The target was a putative pterin-4-alpha-carbinolamine dehydratase from a Xanthomonadales bacterium.

Target sequence: MTELAKMHCQARQGEADRLPKSETHRWLAELPRWELSADGHSIVRNFKFPDFLTAVAFVNVLAAMAEAENHHPDLELGYGRCSVHFNTHDVGGLSLNDFICASKTDALYAASGADRE

Starting nanobody, numbered sequentially along the chain: EVQLVESGGGLVQPGGSLRLSCAASGFDLGISFMSWVRQAPGKGLEWVSYIVDVIGLTNYADSVKGRFTISRDNSKNTLYLQMNSLRAEDTASYYCARGFLPGSPGAVWGQGTLVTVSS

Here is the predicted structure of the unmutated complex.
């Protein structure tokens, strides 16, 4: 987690930058709270918060991280929750960028203090 | 015990510089959402800057962008705000804070340090 969270996203395109299934599963082992989508093309984690405003604050800081990395998630936001989806459209699946940004998202959630009871 | 103690405030002329310090104890500042927030006399709270050092993320309010720099020293568990090109409107009590929102679970505030920018 810490190692990935310190890396930076790079431009990705084509099959050369798409992660094979074996590499995908190796990186997922580093991110145990993230799940692979049924089609294998995205990774998802659901985050919990005490209220809606805290979830919105998380999304705003997550957006700043995504802009800095030029790699953006799809989000589902509701009261006390946010589902964060990463994939890399330009490779037709997952690239290392998805795991880098997932790791940064985990660090952000931990930094927020929202992951305690 | 979790504490934040600010220092480095004072009287400075317009165009001058100050460096504020915030000593953190009881937690690791480098993996936390840390911010500077200010309150001008008789006014509400205004966020100034935040840092999430572990992921290399910093941000600034438009009013201070280019003049203020947030940073930290892991060996001293201390947060800094370097304030350059100070203006009268920067006059405020400056607070160091942990957490996204005031009053959120786990939020911690210091007692503040006063910065006065005056001729």
């Amino acid at each position: 987690m810490t190692e990935l969270a310190k890396m930076h996203c790079q431009a990705r395109q084509g099959e050369a930058d798409r992660l094979p299934k074996s590499e995908t599963h190796r990186w997922l082992a580093e991110l145990p709270r993230w799940e692979l989508s049924a089609d294998g093309h995205s990774i998802v984690r659901n985050f919990k918060f005490p209220d809606f405003l805290t979830a919105v604050a998380f999304v705003n800081v997550l957006a700043a991280m995504a802009e800095a990395e030029n790699h953006h998630p799809d989000l589902e936001l509701g009261y006390g929750r946010c589902s964060v989806h990463f994939n890399t459209h330009d490779v037709g699946g997952l690239s290392l960028n998805d795991f880098i940004c997932a790791s940064k998202t985990d660090a952000l959630y931990a930094a927020s203090g929202a992951d305690r009871e | 015990e979790v504490q934040l103690v600010e220092s480095g405030g004072g009287l400075v002329q317009p165009g001058g510089s100050l460096r504020l310090s915030c000593a953190a104890s009881g937690f690791d500042l480098g993996i936390s959402f840390m911010s500077w927030v200010r309150q001008a006399p008789g006014k509400g709270l205004e966020w100034v800057s935040y840092i999430v050092d572990v992921i290399g993320l910093t941000n600034y309010a438009d009013s201070v962008k280019g003049r203020f720099t947030i940073s930290r020293d892991n060996s001293k568990n201390t947060l800094y705000l370097q304030m350059n090109s100070l203006r009268a409107e920067d006059t405020a009590s400056y607070y160091c804070a942990r957490g996204f929102l005031p009053g959120s679970p786990g939020a911690v505030w210091g007692q503040g340090t006063l910065v006065t920018v005056s001729s």

Every structure and outcome here came from computational prediction, and none was measured in an assay.

The first candidate, I31->L + F33->R, was predicted to bind far worse than the starting design. In the nanobody's CDR1, I31 had only grazed target A111, while F33 had rested against target V61 and A111 and formed a backbone hydrogen bond with A111. The variant could not be placed reliably. Charged arginine plausibly suited that nonpolar patch poorly, though the mutations were not tested separately.

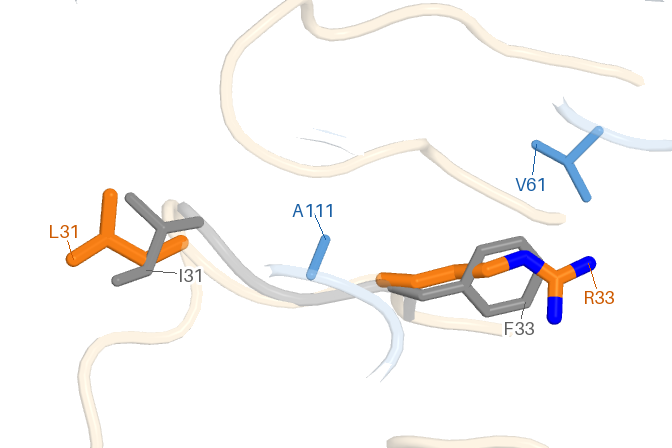
I31->L + F33->R on the earlier pose near target V61 and A111, with old side chains gray, new ones orange and target residues blue. These views use one predicted model apiece and draw its polar contacts as dashes; only those that persist from model to model count as bonds in the text.

S32->A + F33->E + F100->G lowered predicted binding sharply, leaving no dependable pose. S32 had only brushed target A111, but F100 in CDR3 had covered target A57, F58, V61 and S112. Removing that ring while putting a charge at binder position 33 probably stripped away much of the hydrophobic contact.

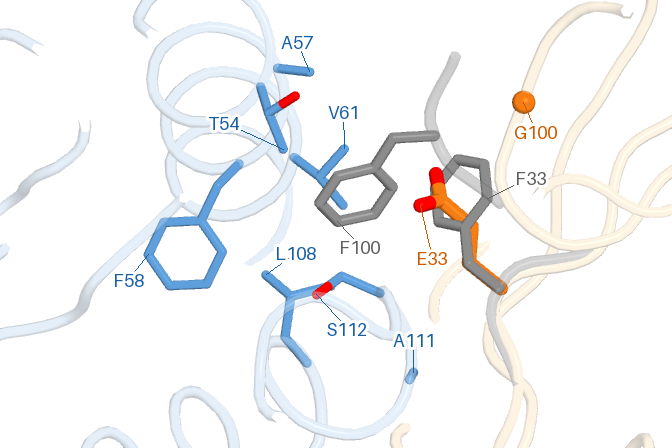
F33->E + F100->G on the earlier pose, with target A57, F58, V61, A111 and S112.

L101->I + G106->H, both in CDR3, did essentially nothing to predicted binding. Isoleucine kept leucine's contacts with target L53 and A57 and added T54, while neither residue at binder position 106 engaged the target consistently. The similar hydrophobic side chain seemed an even trade, and the starting sequence remained the working design.

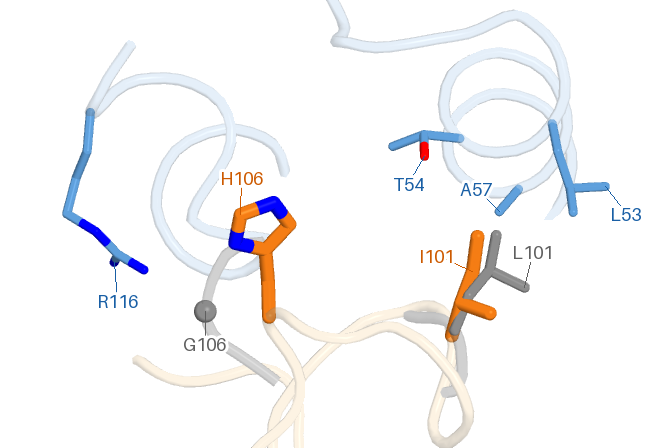
L101->I + G106->H, with target L53, T54, A57 and R116.

With R98->L, predicted affinity was severely compromised. R98 in CDR3 had made no lasting target contact, so the contacts did not explain why the variant lacked a credible pose. The arginine may have supported the loop's shape.

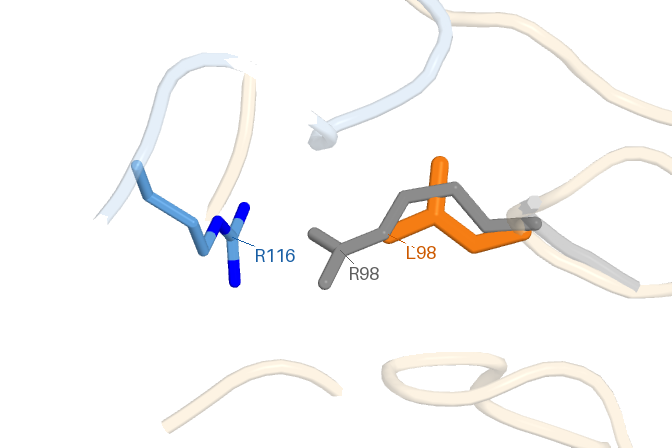
R98->L on the earlier pose, with target R116.

Y50->V + N59->V produced much weaker predicted binding and no reliable placement. In CDR2, Y50 had leaned against target V61, and N59 had just reached target A64. Valine may have been too short to replace the tyrosine ring, although either mutation could have contributed.

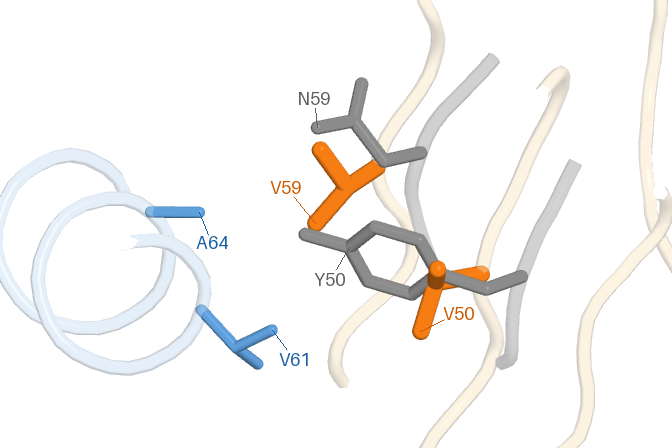
Y50->V + N59->V, with target V61 and A64.

Modeling suggested that, upon I31->E, the binder gained affinity. Glutamate only skimmed target A111, as isoleucine had, so its own contacts did not explain the gain. Elsewhere, binder V54 picked up target A107 and binder I55 picked up target M65, while F33 lost its side-chain packing with target A111, suggesting a small shift in fit. This became the working design.

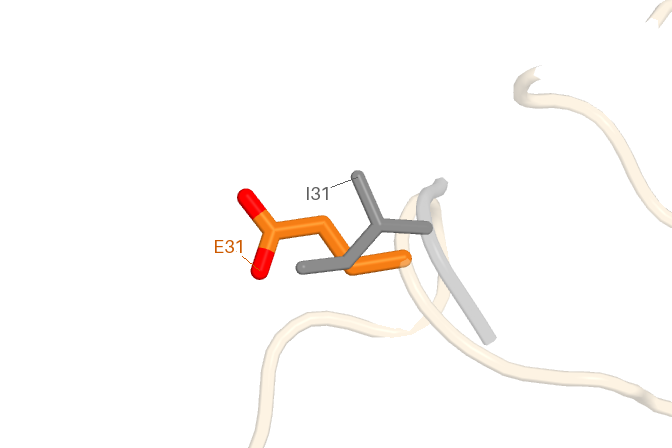
I31->E, with no target residue close enough to be drawn.

Of the working design and the S32->Y + L57->V variant, the better predicted binder was the working design, by a wide margin. S32 had been marginal to the interface, whereas L57 in CDR2 had lain against target A64 and M65. With no trustworthy pose, it was unclear whether the shorter valine or the bulkier tyrosine was responsible.

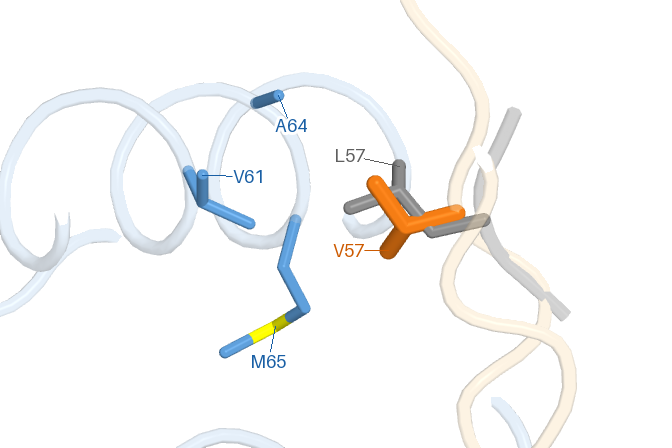
L57->V, with target V61, A64 and M65.

S32->W + F100->I raised predicted binding. Where serine had scarcely met target A111, tryptophan lay against target G113 and R116. I100 kept the contacts with target A57, F58, V61 and S112, giving up one that F100 had by then made with target L108. A broad indole suits a glycine backbone and an arginine side chain, which may explain the gain, but neither mutation was isolated. Both were carried forward.

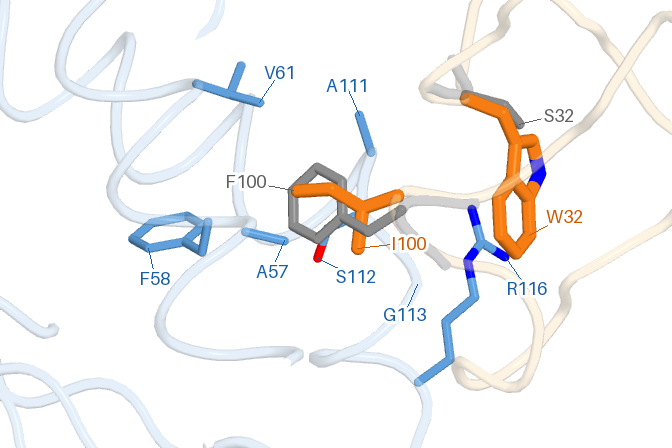
S32->W + F100->I, with target A57, F58, V61, S112, G113 and R116.

Relative to the working design, Y50->I + V54->T greatly reduced predicted binding. Both CDR2 contacts loosened: I50 hardly reached target V61, and T54 only grazed target A5 and A107, where valine had sat snugly against A107. Binder F33 gained contacts with target L108, A111 and S112, evidently without compensating. Lost reach at binder position 50 and added polarity at 54 were both plausible causes.

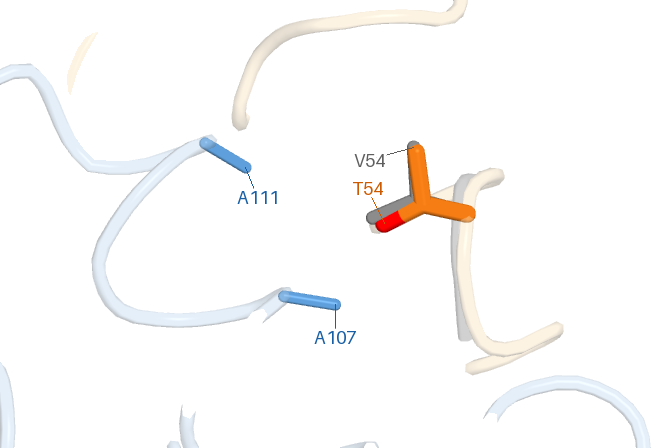
V54->T, with target A107 and A111.

For W32->L + V54->Y + I55->L, predicted affinity was badly compromised, and the pose was uncertain. The mutations removed the indole from target G113 and R116, put a large ring where valine had met target A107, and reshaped the side chain touching target M65 and K104. Hydrophobic character alone was apparently not enough.

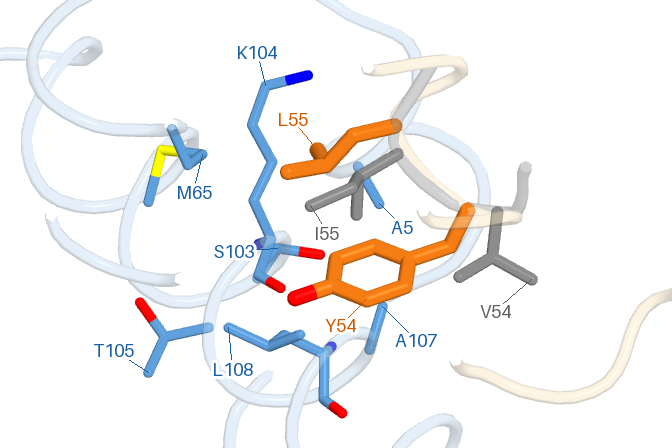
V54->Y + I55->L on the earlier pose, with target M65, K104, A107 and L108.

W32->Y + F33->N gave far weaker predicted binding, with no convincing pose. Tyrosine offered target G113 and R116 a smaller ring than tryptophan had. Asparagine could in principle have kept the backbone hydrogen bond to target A111, but its polar amide was probably a poor partner for target V61.

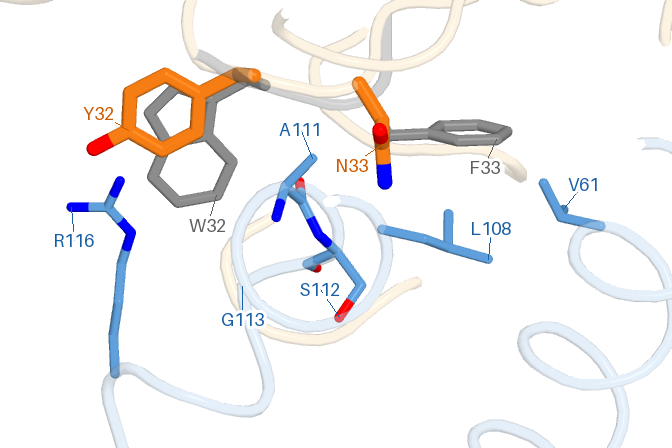
W32->Y + F33->N on the earlier pose, with target V61, A111, G113 and R116.

Upon V54->D + I100->F, the modeled binder lost much of its affinity and had no settled position. I100 had covered target A57, F58, V61 and S112, as phenylalanine had in earlier designs. Suspicion therefore fell more on placing a charge beside nonpolar target A107, though phenylalanine might have fitted less well alongside binder W32.

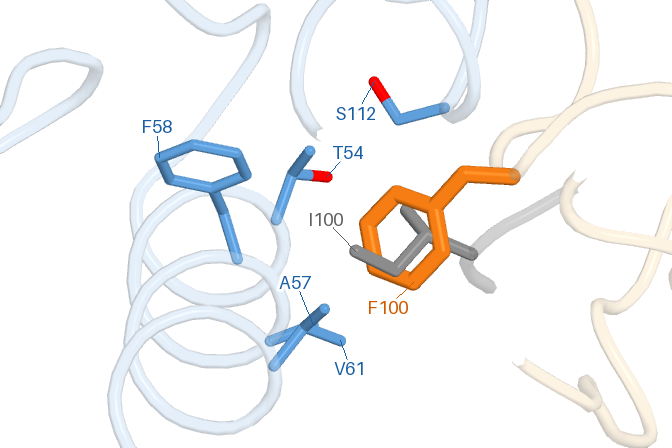
I100->F, with target T54, A57, F58, V61 and S112.

Between the W32->S + V52->T variant and the working design, the predictions strongly favored the working design. The variant could not be positioned with confidence. Serine gave up the ring against target G113 and R116, while threonine put a hydroxyl where V52 in CDR2 had met target L108. Either change could have weakened the packing.

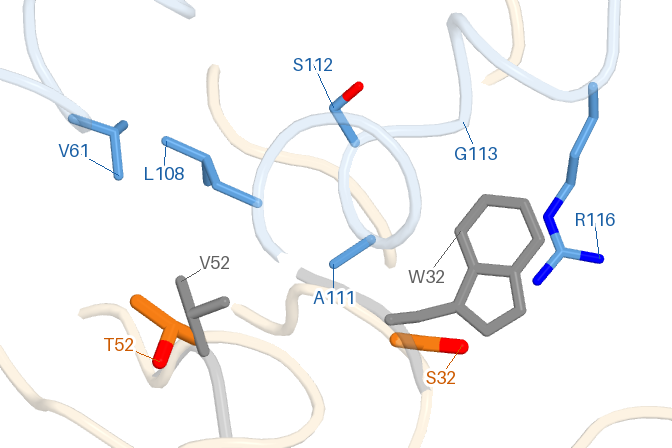
W32->S + V52->T on the earlier pose, with target L108, G113 and R116.

F33->L + D53->E + S104->G increased predicted binding. L33 preserved both the contact with target V61 and the backbone hydrogen bond to target A111, so a ring was not required there. Binder position 53 made no stable contact before or after. G104 lost serine's faint contacts with target T54 and S112, while neighboring binder P105 gained target T54, G113 and A114. Glycine may have let CDR3 settle closer, but the credit could not be divided. All three joined the working design.

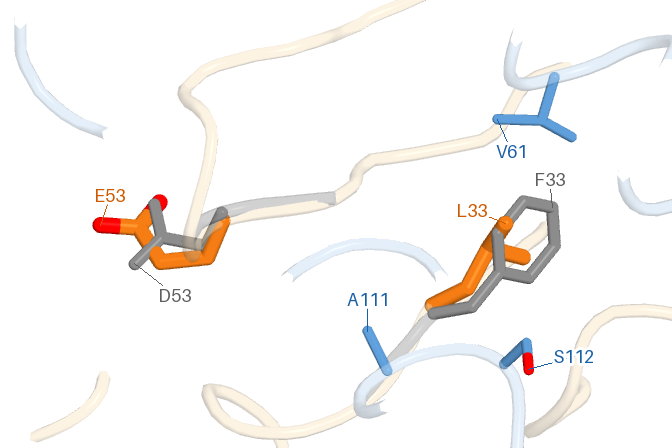
F33->L + D53->E, with target V61, A111 and S112.

I55->D cut predicted binding drastically and left the pose unresolved. Isoleucine had nestled against target M65 and K104. Although aspartate might have paired with the lysine's charge, this single mutation suggested that the site needed nonpolar contact, probably with the methionine and the lysine's hydrocarbon stem.

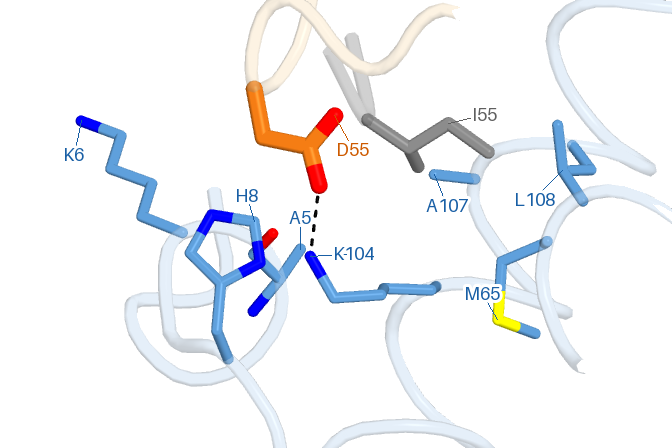
I55->D, with target M65, K104, A107 and L108.

With G99->D, predicted affinity was heavily compromised. This CDR3 position only brushed target S112 either way, but binder I100 lost target F58 and S112, and binder E31 lost a salt bridge with target R116 that was present in the working design. Replacing glycine with a charged side chain probably disturbed the loop and its neighbors.

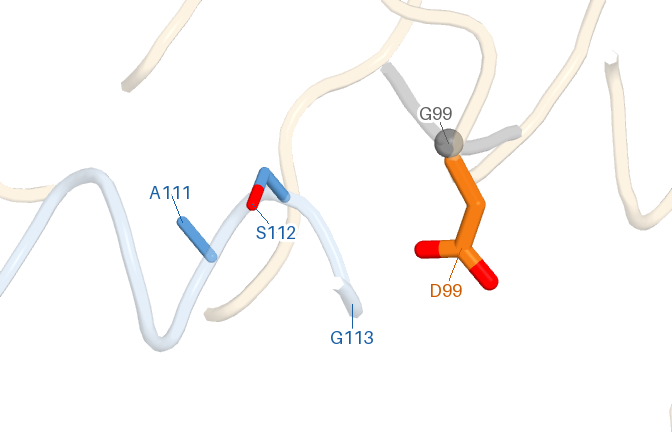
G99->D, with target A111, S112 and G113.

The best design overall carried I31->E + S32->W + F33->L + D53->E + F100->I + S104->G. It had a confidently modeled interface and was predicted to bind far better than the start.

Final sequence: EVQLVESGGGLVQPGGSLRLSCAASGFDLGEWLMSWVRQAPGKGLEWVSYIVEVIGLTNYADSVKGRFTISRDNSKNTLYLQMNSLRAEDTASYYCARGILPGGPGAVWGQGTLVTVSS

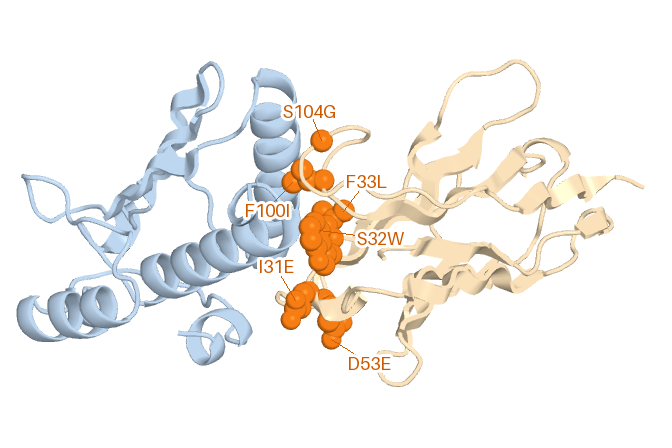
The whole final complex, with the target pale blue, the binder pale orange and side chains that differ from the start as orange spheres.

The predictions favored a binder that covered the target's largely nonpolar helical surface with well-fitted hydrophobic side chains. At the center, that meant leucine or phenylalanine at binder position 33 against target V61, with a backbone hydrogen bond to target A111, and binder Y50 also reaching that valine. CDR2 supplied aliphatic contacts: V52 to target L108, V54 to target A107, I55 to target M65 and K104, and L57 to target A64 and M65. In CDR3, I100 covered target A57, F58, V61 and S112, leucine or isoleucine at 101 met target L53 and A57, and P105 lay against target P50, T54, G113, A114 and E117. At the edge, the favored design engaged target R116 with both an acid, E31, and a large aromatic, W32.

The predictions disfavored aspartate at binder positions 55 and 99 and leucine in place of R98, each tested alone. Less directly, combined mutations argued against polar or charged residues at binder positions 33, 52 and 54, and against shrinking W32, Y50 or L57.